# Side-chain swaps in a nanobody modelled against Ferrimonas HPr

The nanobody covered a largely helical surface of the phosphocarrier protein HPr from Ferrimonas, where aliphatic side chains and a tyrosine lay among basic and polar residues. All structures and effects on binding came from computational prediction, and none was measured.

Target sequence: MYRQSVTIAAKQGIHTRPAALLVQQAKQFPCDIIVYCNGKQASAKSLYRLQTLSLAHGTEIEVSATGDQAEQAVTSLCRFIANMD

Starting nanobody: EVQLQESGGGLVQAGGSLRLSCAASGRPVSDFTSGWFRQAPGKEREFVAEIDAIDDDTYYADSVKGRFTISRDNAKNTVYLQMNSLKPEDTAVYYCAAIDVFGNYNLYWGQGTQVTVSS

A model of the two together, with the target as the first chain:
Amino acid sequence: MYRQSVTIAAKQGIHTRPAALLVQQAKQFPCDIIVYCNGKQASAKSLYRLQTLSLAHGTEIEVSATGDQAEQAVTSLCRFIANMD
Amino acid sequence: EVQLQESGGGLVQAGGSLRLSCAASGRPVSDFTSGWFRQAPGKEREFVAEIDAIDDDTYYADSVKGRFTISRDNAKNTVYLQMNSLKPEDTAVYYCAAIDVFGNYNLYWGQGTQVTVSS
Repeated sequence: MYRQSVTIAAKQGIHTRPAALLVQQAKQFPCDIIVYCNGKQASAKSLYRLQTLSLAHGTEIEVSATGDQAEQAVTSLCRFIANMD
Repeated sequence: EVQLQESGGGLVQAGGSLRLSCAASGRPVSDFTSGWFRQAPGKEREFVAEIDAIDDDTYYADSVKGRFTISRDNAKNTVYLQMNSLKPEDTAVYYCAAIDVFGNYNLYWGQGTQVTVSS
């Protein structure tokens, strides 16, 4: 299991468009990827469940992954989240 | 313009089944990651099920796993929610949702259909 914390850069948070882009990024990896925020969790590959998390600008969240390419997935997604507009 | 119309709601006894339909117009349903939500009186709208536009992956709320199945029929431009083993706790207005993941990323909602499960 690999995990990393990241702060959400997107000024309006991760709503429909940023969430869809995050899902597309996550689906490039075969592993299971989970986003943790405010005591809740969702698969990074589930567009609607991601949006049930309160993924507001400036919130520190955790990304974890298990399975093939898990480290690459966590690193890539955290960079993507940190640089979203 | 994209419009979503739910149907198939109604009154059913506990243990029964219903199939909800969400007919899309204006765009092919294959352009969307689609989902179902529900809202009981006095409660917040909650996620029920999702089907991904790209790979047809499905996701379910824990409370409905094993009882509900989401599916998509591209030829009929319709998303379905098969609801089996219904419980009184499933009573709610059910809404379909669609997000245009290949285009403008707009979120569209239907008007809702009432499902009532009696004891």

Numbering is sequential along each chain and follows no antibody scheme. At the start, the nanobody's three binding loops (CDR1 to CDR3) and part of its framework surrounded target Leu47 and Tyr48. CDR2 also reached target Lys27, and CDR3 reached Arg17 and Ala20. Each step made one or more swaps in the running best and was compared with it.

Step 1. P28T left predicted binding about the same. Neither proline nor threonine at this CDR1 position kept a steady contact with HPr, and the swap was not retained.

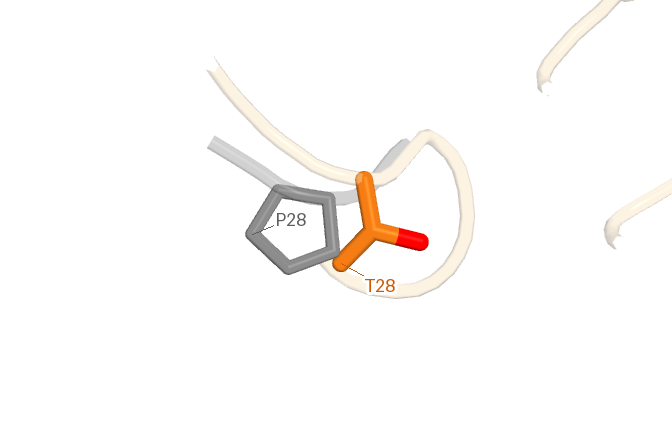
P28T, with no target residue near enough to draw; close-ups show old side chains in gray, new ones in orange and target residues in blue. Throughout, dashed lines are the polar contacts of just the one model drawn; the text goes by what most predictions agree on, which may be fewer bonds.

Step 2. With I99T in CDR3, the modelled interface was no better or worse. Threonine gave up isoleucine's packing against target Thr16 but kept Leu47 and Tyr48, adding a hydrogen bond to the latter. The changes may have offset each other, and Ile99 stayed.

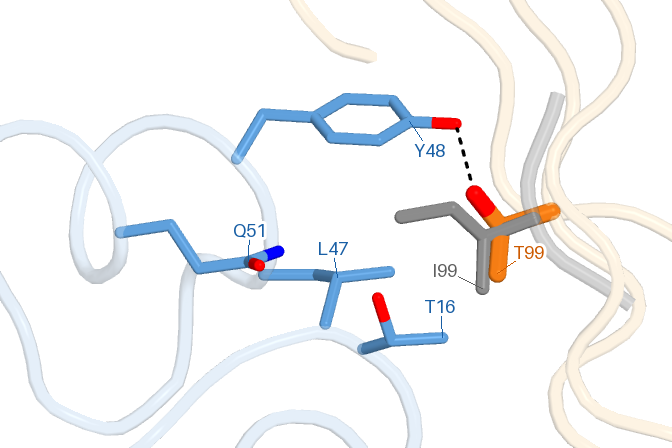
I99T beside target Thr16, Leu47, Tyr48 and Gln51.

Step 3. D55S was predicted to bind far more weakly. Asp55 in CDR2 had formed a salt bridge with target Lys27, which the neutral serine only grazed, and binder Asp52 stopped packing against that lysine too. Charge pairing here appeared important, so Asp55 remained.

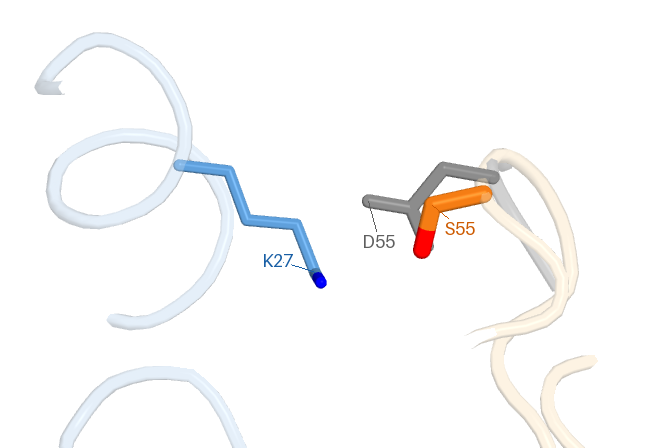
D55S beside target Lys27.

Step 4. Y105K made binding much less likely, by the model, and was dropped. Tyr105 in CDR3 had rested against target Arg17 and Ala20, whereas the variant could not be placed reliably. Lysine removed a broad ring and may have been repelled by the arginine.

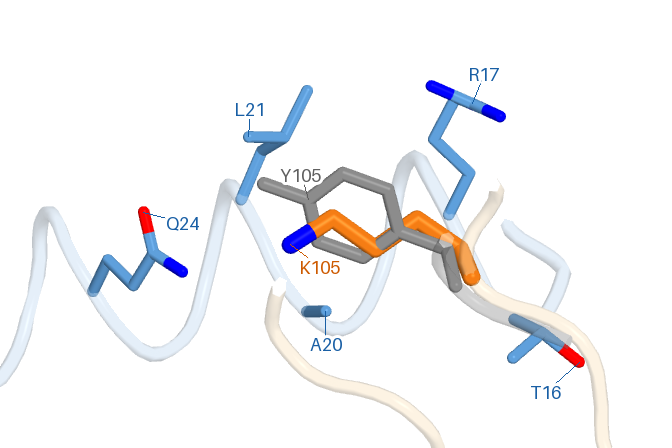
Y105K overlaid on the earlier pose, near target Arg17, Ala20 and Leu21.

Step 5. G35E with Y105R was predicted to bind far worse and was discarded. No dependable complex emerged. Arginine again brought positive charge toward target Arg17, while glutamate added bulk where CDR1 Gly35 had skirted Tyr48, so either could have been responsible.

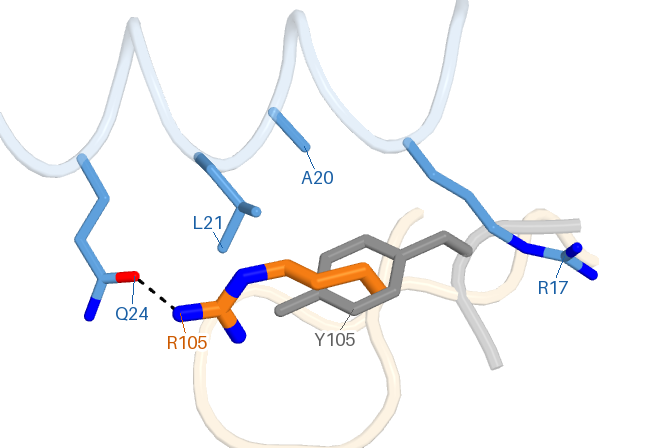
Y105R near target Arg17, Ala20, Leu21 and Gln24.

Step 6. Under G35D and L107V, the modelled interface deteriorated sharply, and neither was kept. Gly35 and CDR3 Leu107 had only brushed target Tyr48, so their contacts did not explain why the variant lacked a credible pose.

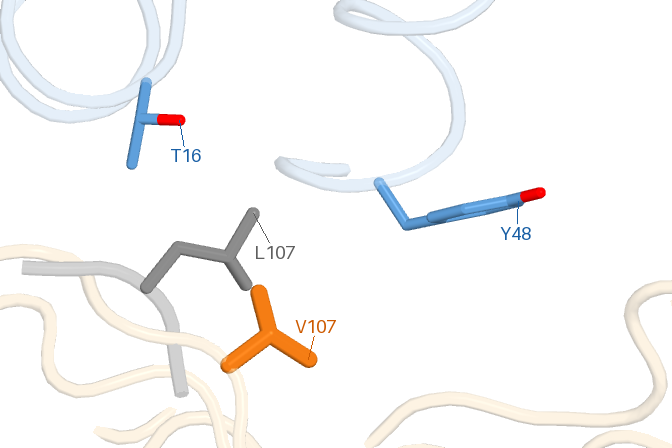
L107V near target Thr16 and Tyr48.

Step 7. E50K and D52P together were expected to hurt greatly and were rejected. In CDR2, Glu50 had hydrogen-bonded to target Ser46 and the backbone of Leu47 and Tyr48, while Asp52 had paired with Lys27. Both carboxylates were removed, plausibly explaining why no binding position could be assigned.

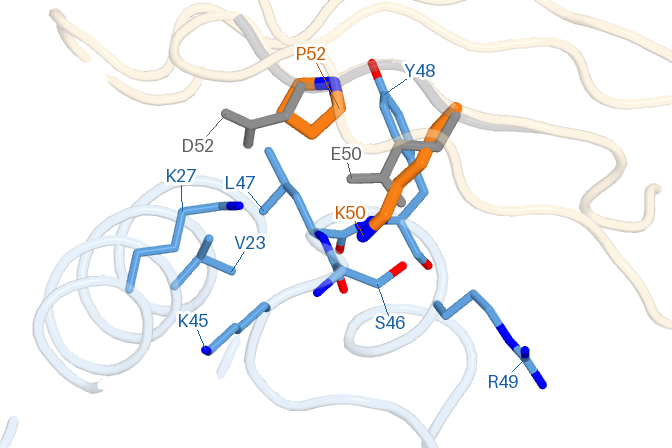
E50K and D52P overlaid on the earlier pose, near target Lys27, Ser46, Leu47 and Tyr48.

Step 8. The combination G35M, I99F and Y105W was predicted to bind much more weakly and was set aside. All three enlarged side chains facing the target, around Tyr48, Leu47 and Arg17. Crowding was possible, but the pose was too uncertain to show it.

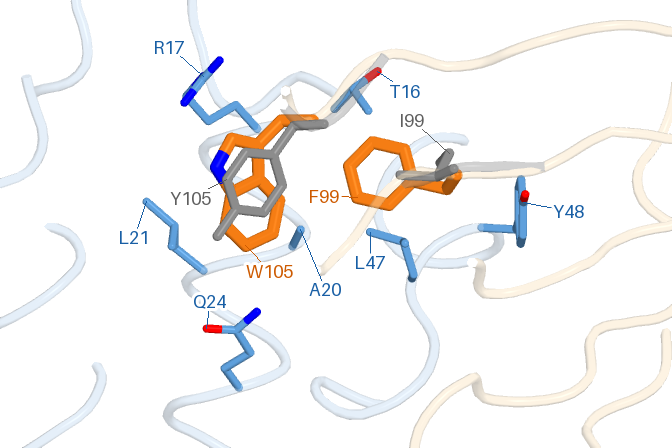
Y105W and I99F overlaid on the earlier pose, near target Arg17, Ala20, Leu47 and Tyr48.

Step 9. S34T, E50M and Y105N yielded a design far less likely to bind, by the model, and none was retained. CDR1 Ser34 had scarcely met target Tyr48, but the other swaps removed Glu50's hydrogen-bonding group and Tyr105's ring. Without a reliable complex, their effects could not be separated.

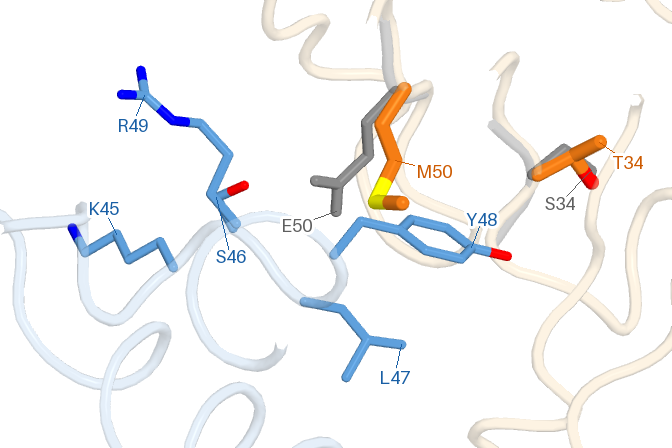
E50M and S34T overlaid on the earlier pose, near target Ser46, Leu47 and Tyr48.

Step 10. With G35S, D55S and Y105D, predicted binding was far worse, leaving the starting design as the running best. The pose was unresolved, and any pairing of Asp105 with target Arg17 could not be assessed. D55S alone had already been costly.

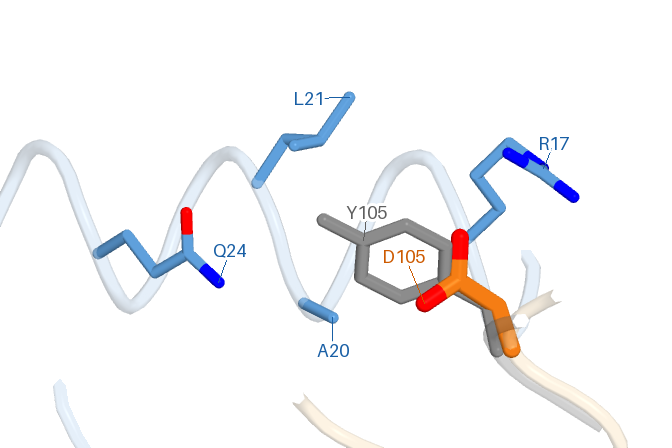
Y105D overlaid on the earlier pose, near target Arg17 and Ala20.

Step 11. Y105M was predicted to bind more weakly and was not adopted. Methionine still lay against target Arg17 and Ala20 and also reached Leu21. Despite this wider reach, a flexible chain apparently suited the helix surface less well than a flat aromatic ring.

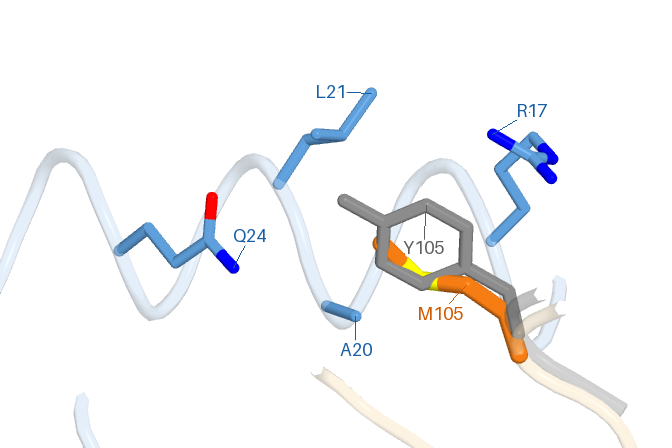
Y105M beside target Arg17, Ala20 and Leu21.

Step 12. With Y59F and I99M, the modelled interface improved, and this design became the running best. Phe59 in CDR2 kept tyrosine's contacts with target Lys45 and Ser46 and added Ser43. Met99 packed against Thr16 and Leu47, holding Tyr48 only through a backbone hydrogen bond. Binder Leu107 now packed against Tyr48, and framework Asp62 formed a salt bridge with Arg49. Both of those contacts had appeared without benefit in step 2, so the source of the gain was unclear.

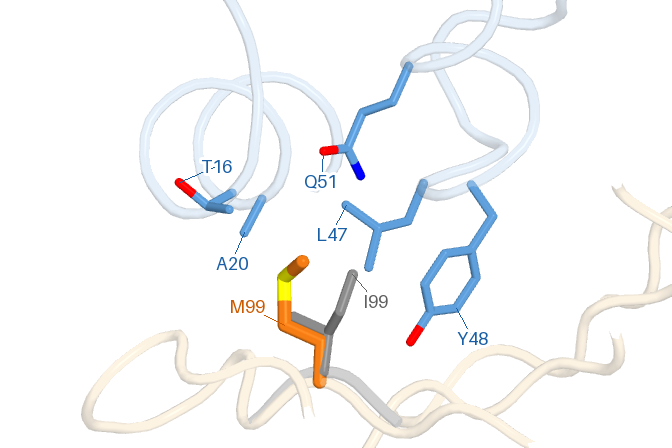
I99M beside target Thr16, Leu47 and Tyr48.

Step 13. E50L was expected to hurt severely and was discarded. The variant had no trustworthy pose. Leucine could not accept Glu50's hydrogen bonds from target Ser46 and the adjoining backbone, and this isolated swap suggested that hydrophobic packing was no substitute.

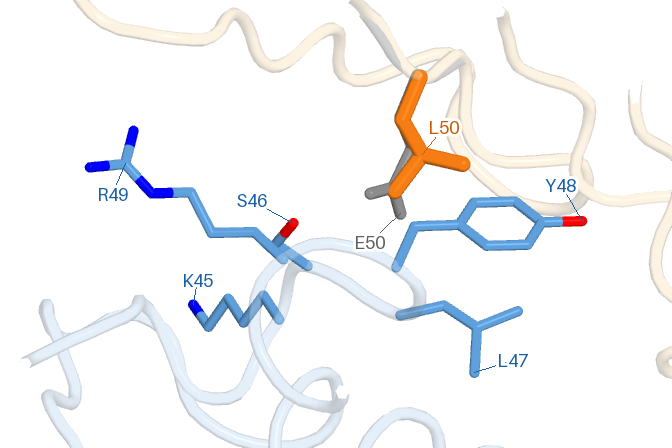
E50L overlaid on the earlier pose, near target Ser46, Leu47 and Tyr48.

Step 14. The design carrying S34T and L107R was predicted to bind worse and was dropped. Thr34 remained marginal, while Arg107 packed against target Tyr48 and hydrogen-bonded to Gln51. Binder Asp62 lost its salt bridge with Arg49, and added positive charge may have been unfavorable near this basic surface.

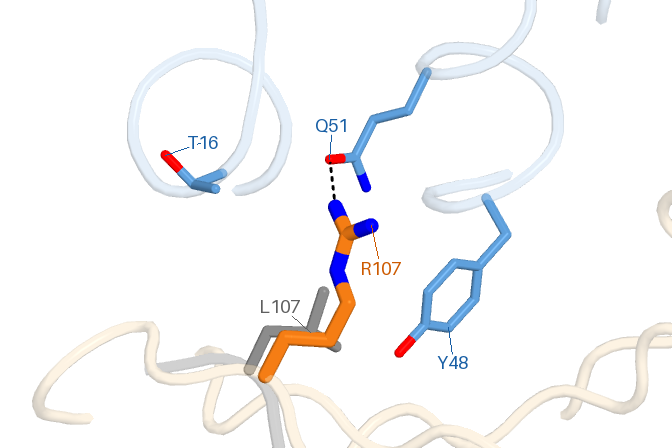
L107R beside target Thr16, Tyr48 and Gln51.

Step 15. G35E with I54L was much less likely to bind, by the model, and was not kept. Leu54 in CDR2 gained packing against target Gln24 and Lys27. However, binder Thr33 lost its hold on Tyr48, and Glu50 stopped packing against it. Glu35 hardly touched that tyrosine but may have disturbed the residues around it.

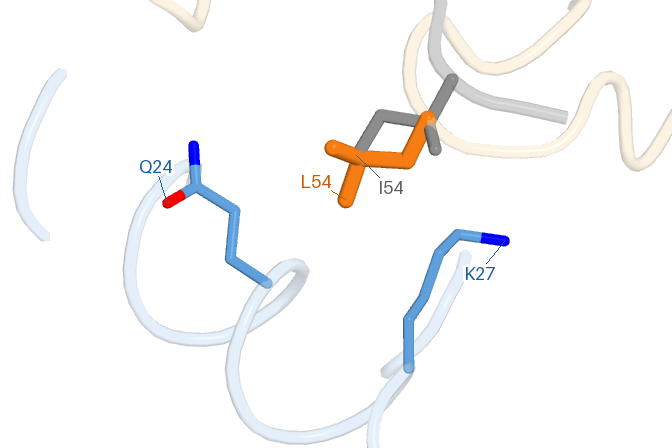
I54L beside target Gln24 and Lys27.

Step 16. L107D was predicted to bind more tightly and became the running best. Aspartate replaced leucine's packing against target Tyr48 with a hydrogen bond, suggesting that an acceptor suited this side of the tyrosine. A backbone hydrogen bond to Tyr48 was also gained at binder Ala98 and lost at Thr33.

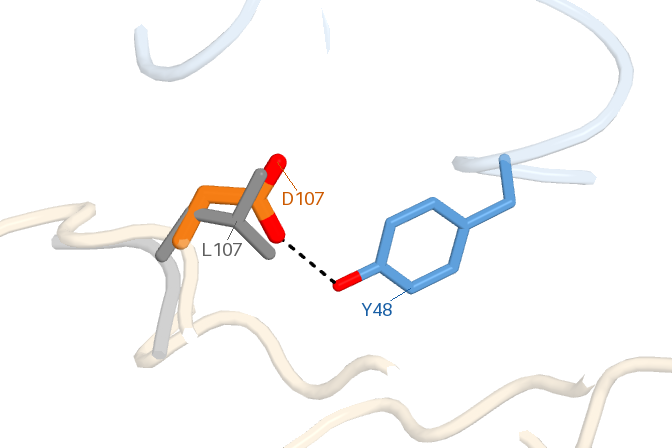
L107D beside target Tyr48.

Step 17. D52H, A97I and D107Q were together predicted to bind better, and all were carried forward. His52 traded the salt bridge with target Lys27 for a hydrogen bond and also bonded to the Lys45 backbone. Ile97 in CDR3 offered Tyr48 a larger hydrophobic surface, whereas Gln107 lost the hydrogen bond to it. Binder Thr33 regained its backbone bond to Tyr48, Met99 packed against that residue, and Phe37 reached Thr52, although Phe59 lost Ser43. Closer enclosure of Tyr48 may have helped, but no swap was tested alone.

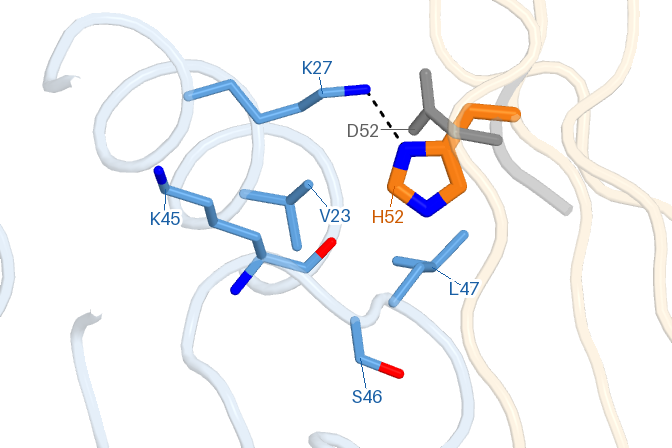
D52H beside target Lys27, Lys45 and Ser46.

Step 18. After T33W and M99F, the modelled interface deteriorated, and both were rejected. Trp33 in CDR1 spread across target Val23, Gln24, Lys27 and Leu47, while Phe99 met Thr16, Ala20 and Leu47. Both positions lost their packing and backbone hydrogen bonds with Tyr48, which probably outweighed the new contacts.

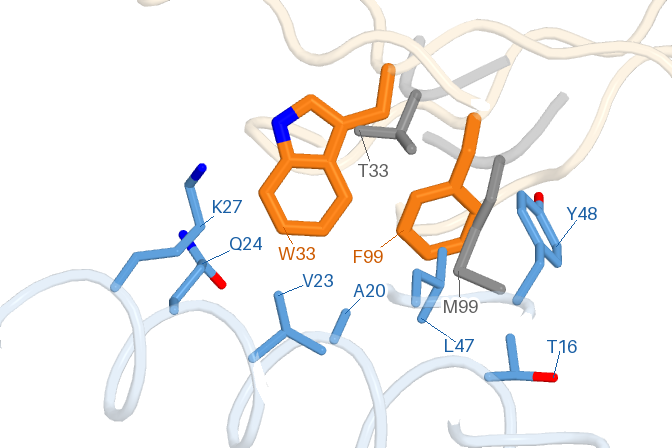
M99F and T33W among target Thr16, Ala20, Gln24, Leu47 and Tyr48.

Step 19. E50S, V101L and F102Y were predicted to bind far more weakly and were not retained. Ser50 still touched target Tyr48 but made none of glutamate's hydrogen bonds. In CDR3, Leu101 loosened from Ala20, and both it and Tyr102 lost Gln24. Binder His52 lost its hydrogen bonds and Asp62 its salt bridge. The result agreed with a need for Glu50 without isolating it.

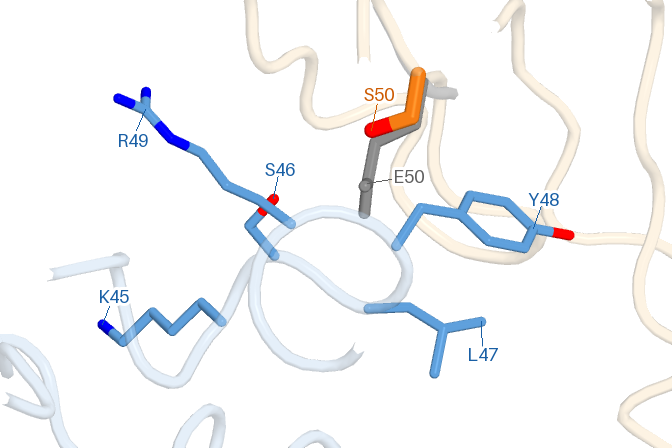
E50S beside target Ser46, Leu47 and Tyr48.

The best design came from step 17 and differed from the start by D52H, Y59F, A97I, I99M and L107Q. It was predicted to bind far better than the starting nanobody, and its interface was modelled with confidence.

Final nanobody: EVQLQESGGGLVQAGGSLRLSCAASGRPVSDFTSGWFRQAPGKEREFVAEIHAIDDDTFYADSVKGRFTISRDNAKNTVYLQMNSLKPEDTAVYYCIAMDVFGNYNQYWGQGTQVTVSS

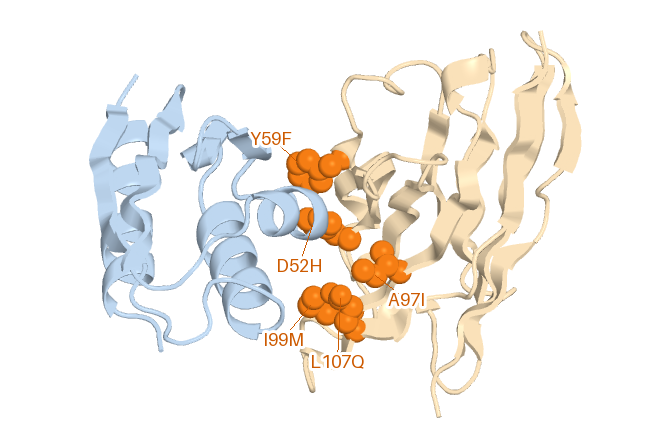
The final complex, with HPr in pale blue, the nanobody in pale orange and changed side chains as orange spheres.

The predictions favored a binder that enclosed target Tyr48, using Thr33, framework Phe37 and Phe47, and moderately sized hydrophobic residues at 97 and 99. The clearest preferences were for glutamate at binder position 50 to accept hydrogen bonds from target Ser46 and the neighboring backbone, aspartate at 55 to pair with Lys27, and tyrosine at 105 to cover Arg17 and Ala20. Binder Asp57 and Asp62 supplied further salt bridges to Lys27 and Arg49, while Val101 and Phe102 lay along Ala20 and Gln24. Position 52 accommodated histidine, and 107 accommodated aspartate or glutamine.

The predictions argued against replacing Glu50, Asp55 or Tyr105. On the weaker evidence of combined swaps, they also disfavored any side chain at 35, large rings at 33 and 99, arginine at 107, and peripheral contacts gained at the expense of target Tyr48.